The target is the viral late gene transcription factor 3 zinc ribbon domain-containing protein from Bacillales.

Target sequence: MKITEGYGKVMIDDFEFYGEMKQDKCSKCKCNLLYYDDFDAYFCPKCNSWTESTCSDPTCKYCSSRPETPLTRI

Starting minibinder: NPSPAEMIAYVERLIRRLRRRLAHNHRREHRMPAYRATMQRLLDRLIELLRRLRANRHDPRVFRRIMRQALEAIAEVRAL

Predicted complex (target, then binder):
């Protein structure tokens, strides 16, 4: 798994999205967390799991459209 | 080094991020007492920087100076 960051973009192998690499680490695997701008949420790319719960606001398009796992092709 | 278009697009995206967070996002407000005030200050700053970046997109020296200031503000947004 190769992760690179540009100016406001993150690339994981062939998958590109808007976001950024964070200094914070996943508590399970210690991989750097990533921010996924489309869903306004942090996730661990190694665990393929969100590290933030969805909010309870049904009008929040970020939470309502958020997939179960951040990387759908892995 | 980002192109002028890339830098402008990045700043525009961060402005949209902050506006949406100020309007709808409550899950992070407990992280610091002045969280919303900090977001509002950075939003106002980025809006001013965007105007200056757009106005100077064809002047590399001036653009680079404004870009340096924008990168500092971007770093603060990323720390939220």
């Amino acid at each position: 798994m190769k992760i690179t960051e540009g100016y406001g973009k993150v690339m994981i192998d062939d998958f590109e999205f808007y976001g950024e690499m964070k200094q914070d680490k996943c508590s399970k695997c210690k991989c750097n967390l990533l921010y996924y701008d489309d869903f306004d949420a942090y996730f661990c790319p190694k665990c393929n799991s969100w590290t933030e719960s969805t909010c309870s606001d049904p009008t929040c398009k970020y939470c309502s459209s958020r997939p179960e796992t951040p990387l759908t092709r892995i | 080094n980002p192109s002028p278009a890339e830098m402008i697009a990045y700043v525009e995206r961060l402005i949209r991020r902050l506006r949406r967070r100020l309007a709808h996002n409550h899950r992070r407000e407990h992280r610091m007492p002045a969280y919303r005030a900090t977001m509002q200050r950075l939003l106002d700053r980025l809006i001013e920087l965007l105007r200056r970046l757009r106005a100077n997109r064809h002047d590399p020296r001036v653009f680079r100076r404004i870009m340096r200031q924008a990168l500092e503000a971007i770093a603060e947004v990323r720390a939220l």

Every structure here is a computed model, so every effect on binding is a prediction rather than a measurement.

Our first mutant, R27T, is expected to bind about as well as the start. In a binder loop, R27 forms salt bridges with the target's D40 and E52 and hydrogen bonds to the D40 backbone. Threonine keeps none of this. The pose shifts, however, and while some other contacts go, binder Y10 and R21 find hydrogen bonds to target E20 and Y42, which may compensate. We stay with the start.

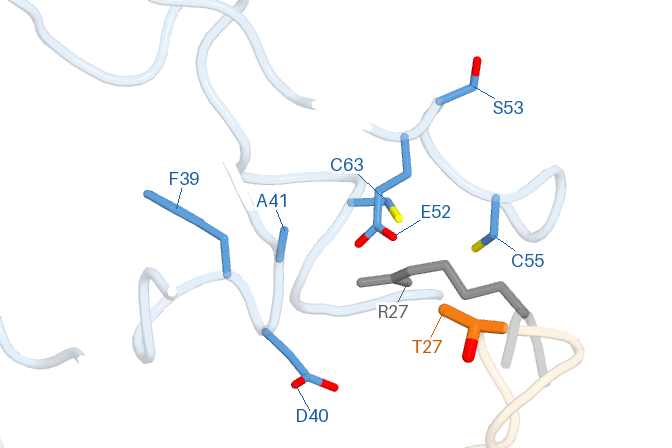
R27T is shown near target D40, A41 and E52, with the old side chain in gray, the new one in orange and target residues in blue. Here and below, any dashes link polar atoms that lie close in one sampled model; a bond that most other predictions lack is treated as absent in the text.

In the same loop, H30Y is predicted to stabilize the complex. The histidine has no lasting contact with the target, whereas tyrosine rests against target D40 and hydrogen bonds to it, probably thanks to its longer reach. Binder H26 also engages target D40 and C60, while binder R28 lets go of D40. This becomes the best design so far.

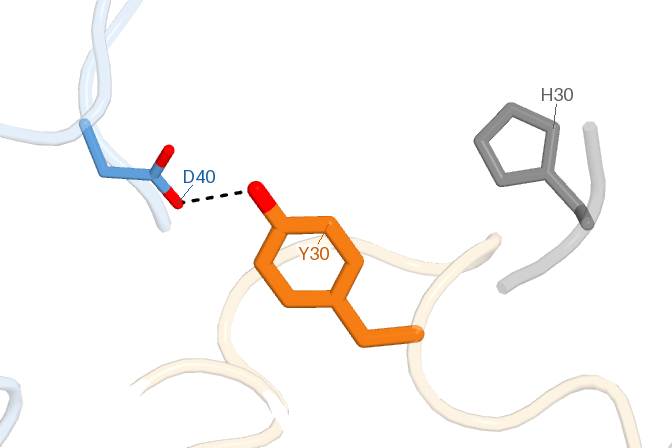
H30Y is shown beside target D40, with the old binder laid onto the new pose.

E72A, in helix 3, is predicted to be tolerated. Neither glutamate nor alanine holds on to the target, which suggests that this charge matters little to the interface. We keep E72.

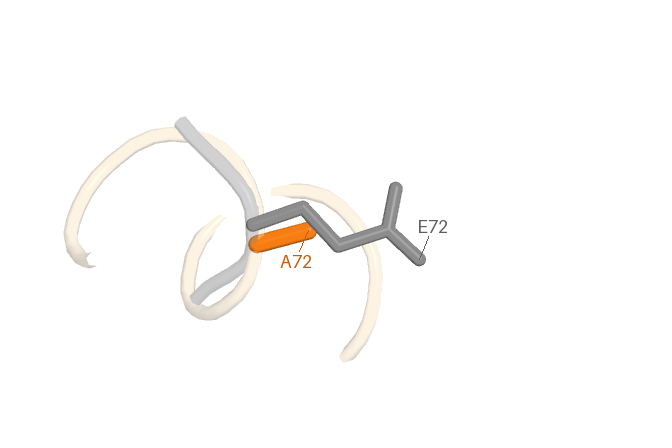
At E72A, no target residue is close enough to be drawn.

Now take A23P, in helix 1. This mutant is expected to be a much weaker binder, although neither residue makes a steady contact with the target. Proline lacks the backbone NH that a helix relies on, so it may distort the end of the helix. Consistent with that, the binder's arginines rearrange: R13 and R17 lose their salt bridges to target D37, and R20 turns toward target D40. Alanine stays.

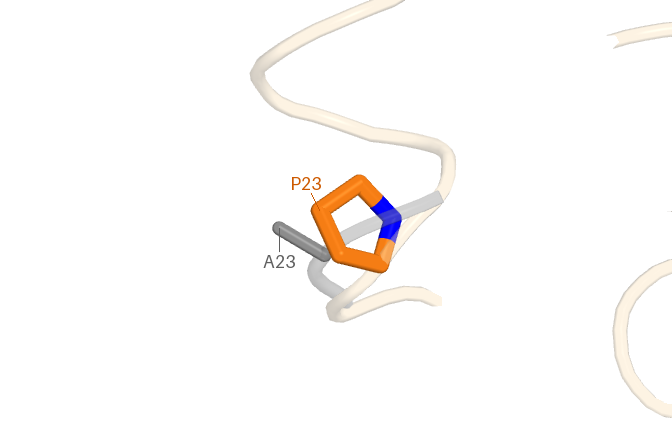
A23P is shown with the old binder laid onto the new pose and no target residue near enough to draw.

Earlier in that helix, L14M is predicted to be advantageous. Leucine has no regular partner on the target, and the longer, more flexible methionine only grazes target E20. Elsewhere, binder R27 gains a salt bridge to target D40 and binder L71 settles against target Y7, while binder R78 loses a salt bridge to E20. The benefit may come from this adjustment, since the direct contact explains little. We carry L14M forward with H30Y.

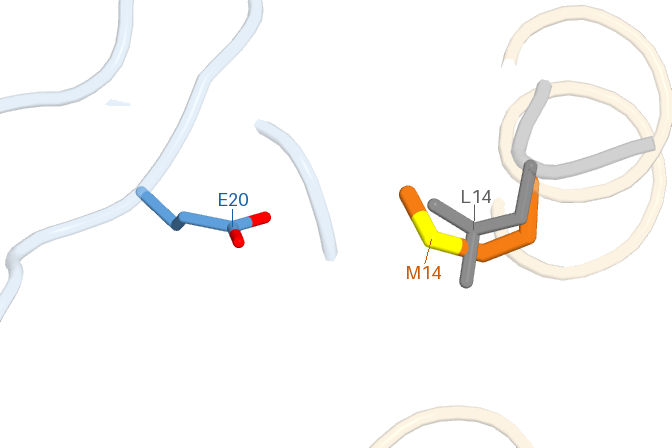
L14M is shown beside target E20.

What about R28P? Its predicted binding is essentially unchanged. In the best design so far, this loop arginine has no steady hold on the target, and proline makes none either. Binder H26 simply moves its hydrogen bond from the side chain of target D40 to the backbone. A loop presumably accommodates proline more easily than a helix does, but we leave the edit behind.

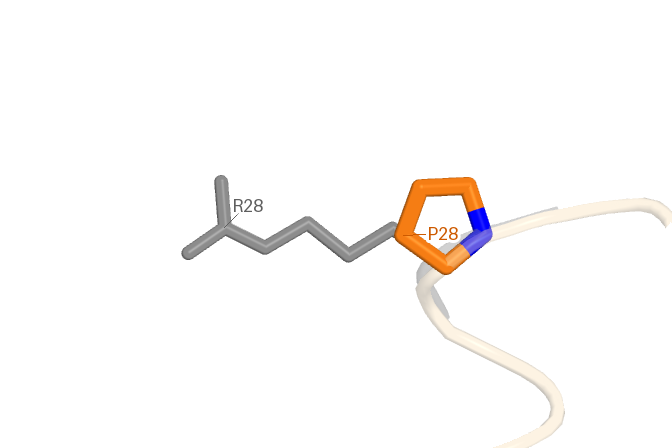
R28P is shown with no target residue within drawing distance.

The E12I mutant is expected to be neither a stronger nor a weaker binder. Position 12 lies on helix 1, which supplies much of the interface, yet neither glutamate nor isoleucine engages the target. The added hydrophobic surface seems to have no partner there, and E12 remains.

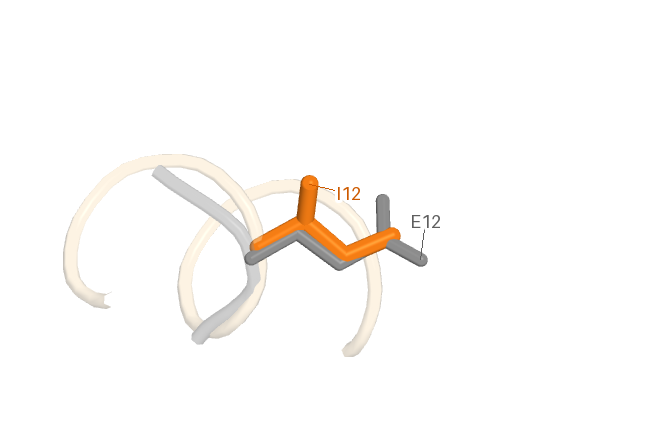
The view of E12I has no target residue close enough to include.

Just past helix 1, H24S is expected to give a stronger binder. The loop histidine leans on target K61, while the smaller serine only brushes target Y62. The gains appear along the binder's helix: R17 lies against target D37, R20 hydrogen bonds to the backbone of target D38, and the R21 backbone hydrogen bonds to Y62. Binder H26 loses a hydrogen bond to target D40. A small polar residue may let the helix seat better, and H24S joins the best design so far.

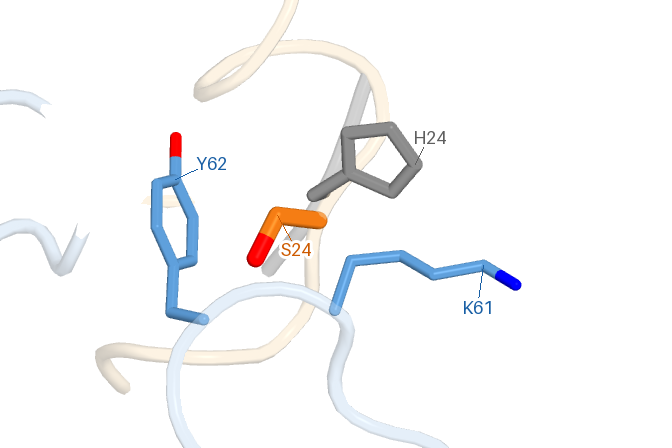
H24S is shown with target K61 and Y62.

Over on helix 3, R78L is predicted to be tolerated. The arginine forms a salt bridge with target E5, rests on E20 and uses its backbone to hydrogen bond to K22. Leucine retains only the contact with E20. Those polar interactions apparently add little overall, perhaps because water competes for them. With nothing gained, we keep R78.

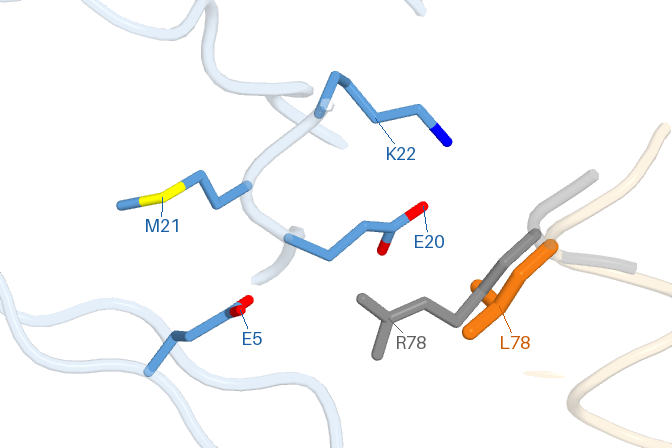
R78L is shown with target E5, E20, M21 and K22.

With R21W, in helix 1, the predicted stability of the complex hardly moves. The arginine hydrogen bonds to target Y35, pairs with the charge of D40 and bonds through its backbone to Y62. Tryptophan gives up the salt bridge and the bond to Y62 but hydrogen bonds to Y35 and D40, so a neutral donor may be enough here. The edit is not carried forward.

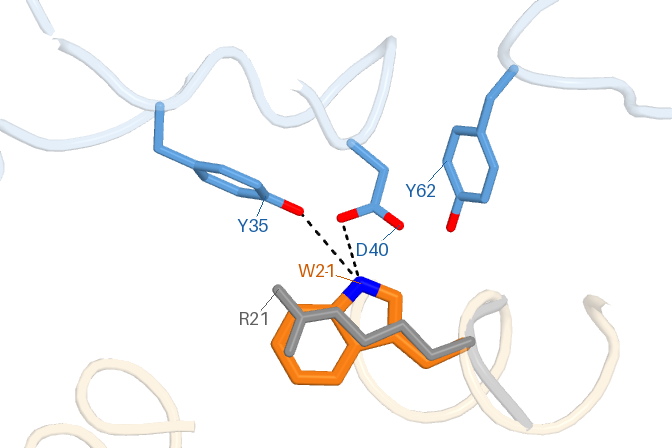
R21W is shown among target Y35, D40 and Y62.

On the same helix, R13Y is predicted to be neutral. Arginine lies against target Y18 and forms a salt bridge with D37. Tyrosine loses the charge, but spreads its ring over target G8, Y18 and D37 and hydrogen bonds to the G19 backbone. Meanwhile, binder R20 picks up a salt bridge to D37. It looks like an even trade, and R13 stays.

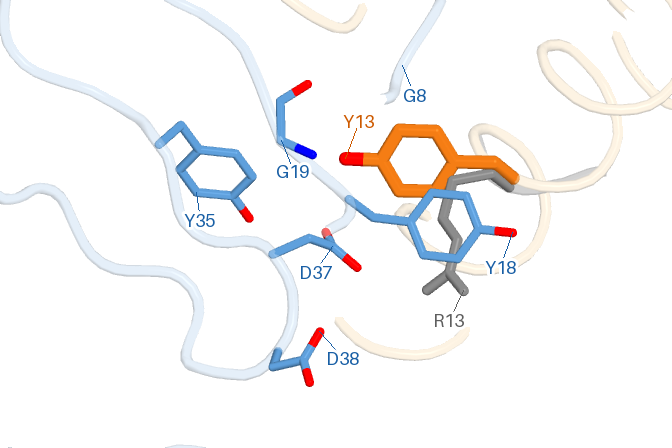
R13Y is shown with target residues including G8, Y18, G19 and D37.

Back in the loop, R27Y is predicted to destabilize the complex severely. Tyrosine preserves the hydrogen bond to the backbone of target D40 but loses the salt bridges to D40 and E52. Binder R17 also stops leaning on target D37, and binder R21 loses its bond to target Y62. Lost charge cannot be the whole story, because threonine is tolerated here in the starting design. That mutant shifts its pose and finds other bonds, which a bulky ring in this later design may not allow. We retain R27.

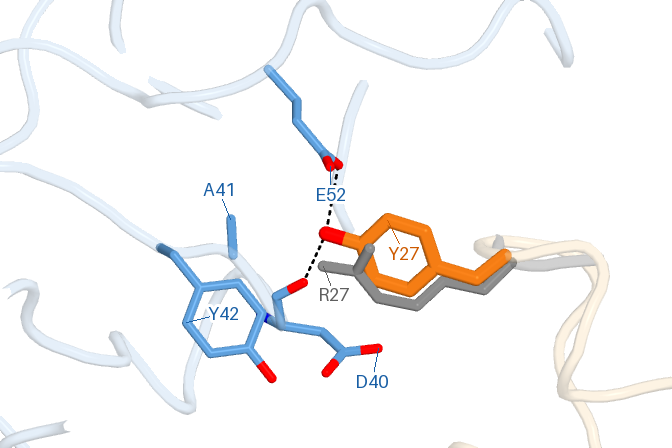
R27Y is shown with target D40, A41, Y42 and E52.

R17H, in helix 1, is expected to make a weaker binder. Arginine bridges the acidic E20 and D37 of the target while lying against Y35 and D37. Histidine keeps only the Y35 contact, and binder R13 loses its own salt bridge to D37. Being shorter and mostly uncharged, histidine is probably a poor match for this acidic patch, so R17 remains.

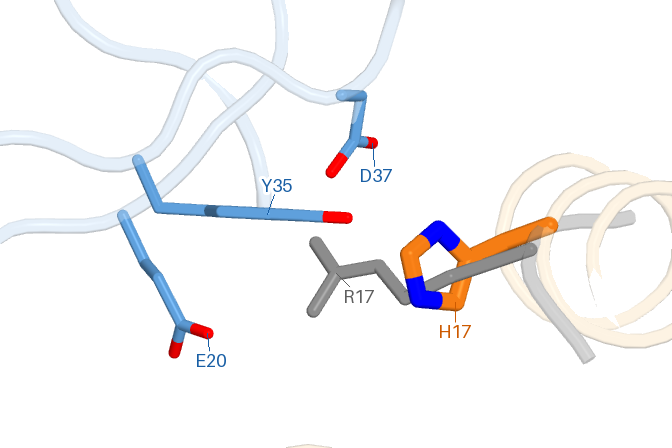
R17H is shown with target E20, Y35 and D37.

One helical turn along, R20W is predicted to be tolerated. The arginine hydrogen bonds to the backbone of target D38 and rests on Y62. Tryptophan drops the hydrogen bond but covers target K61 as well as Y62, which may balance the loss. The best design so far is unchanged.

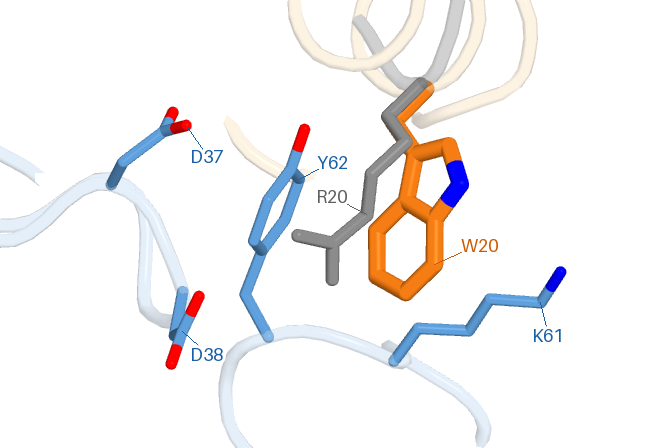
R20W is shown with target D37, D38, K61 and Y62.

For A73V, in helix 3, no real change in binding is predicted. Neither alanine nor valine has a persistent contact with the target, so the extra bulk seems to offer the interface nothing. We keep the alanine.

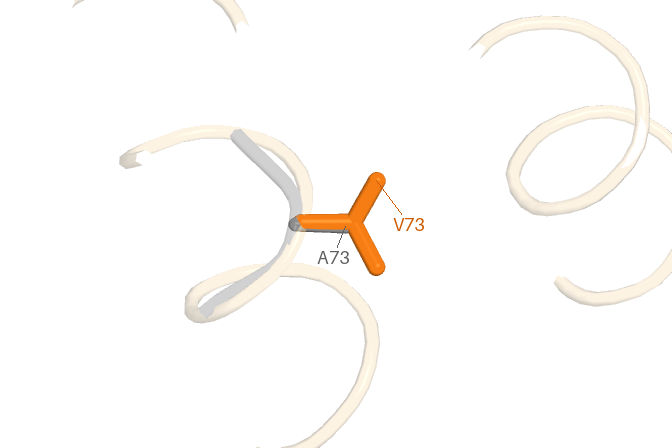
A73V is shown without target residues, none being near enough to draw.

Returning to helix 1, the R20L mutant is expected to bind about as well as the best design so far. Leucine cannot make arginine's hydrogen bond to the backbone of target D38, and it only skims Y62. Together with the tryptophan mutant, this suggests that position 20 is permissive despite touching the target. R20 stays.

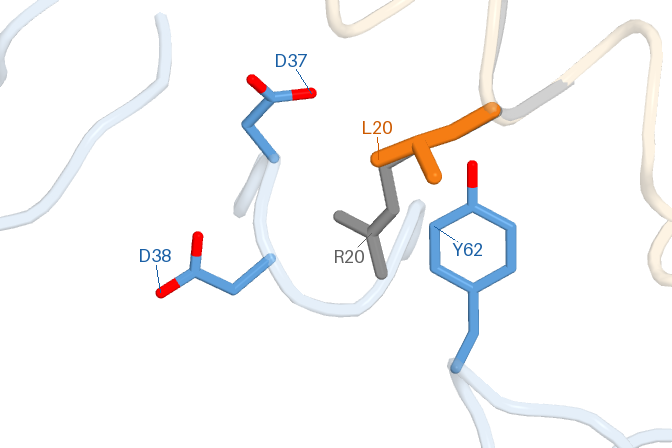
R20L is shown with target D37, D38 and Y62.

Now consider R13W, which is predicted to be damaging. Tryptophan keeps the contact with target Y18 and replaces the salt bridge to D37 with packing and a hydrogen bond. Tyrosine loses that same salt bridge at no predicted cost, so the difference may lie in compensation. Here there is no bond to the backbone of target G19, and binder R20 does not step in at D37. We set this edit aside.

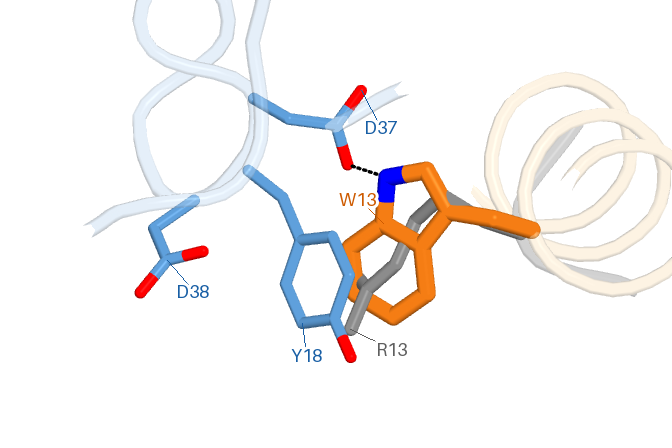
R13W is shown with target Y18, D37 and D38.

In the loop, S24A is predicted to destabilize the complex. Serine and alanine both touch target Y62 only lightly, so their own contacts do not explain it. Around them, binder R17 no longer lies against target D37, binder R21 loses its backbone bond to Y62, and binder R20 and H26 change their contacts. Serine's hydroxyl may help shape the loop in a way that small size alone cannot. We keep S24.

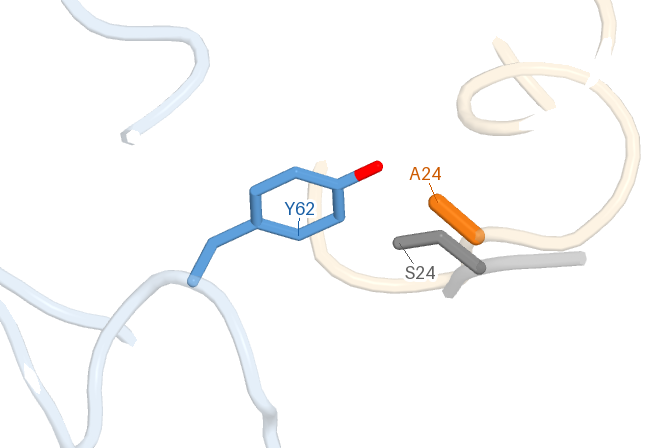
S24A is shown beside target Y62.

The best design overall therefore carries L14M, H24S and H30Y. It is expected to be a much stronger binder than the start, and its interface is modeled with confidence.

Final sequence: NPSPAEMIAYVERMIRRLRRRLASNHRREYRMPAYRATMQRLLDRLIELLRRLRANRHDPRVFRRIMRQALEAIAEVRAL

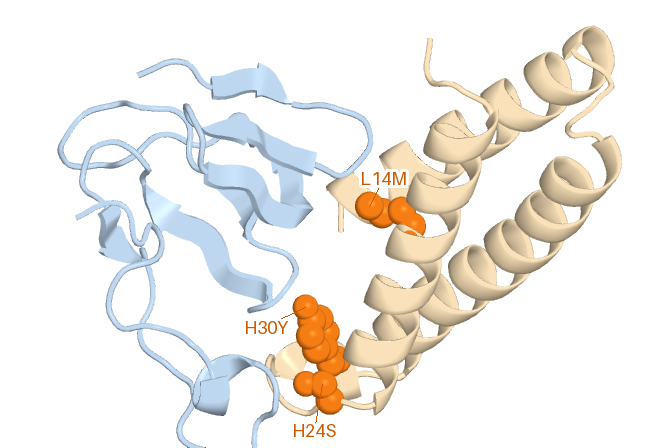
The whole final complex is shown with the target in pale blue, the binder in pale orange and the side chains that differ from the start as orange spheres.

So what does this target want from a binder? The predictions favor positive charges and hydrogen bond donors facing its acidic E20, D37, D40 and E52, presented by helix 1 and the loop that follows. On the binder, that means arginine at 17 to span E20 and D37 and, in the final pose, arginine at 27 to span D40 and E52. They also favor tyrosine at 30 to reach D40, with binder H26 alongside. Serine at 24 and methionine at 14 are preferred too, probably for how they help other residues settle.

Other binder positions at the interface leave more choice. Position 13 accepts arginine or tyrosine, 21 accepts arginine or tryptophan, and 20 and 78 can give up their charge with little predicted effect. Binder P2 and Y10 rest on target Y7, though no mutant tests them, and the edits at 12, 28, 72 and 73, which lack steady target contacts, make little difference. What the predictions advise against is proline in the helix at 23, histidine at 17, tryptophan at 13, tyrosine at 27, and trading the serine at 24 for alanine or histidine.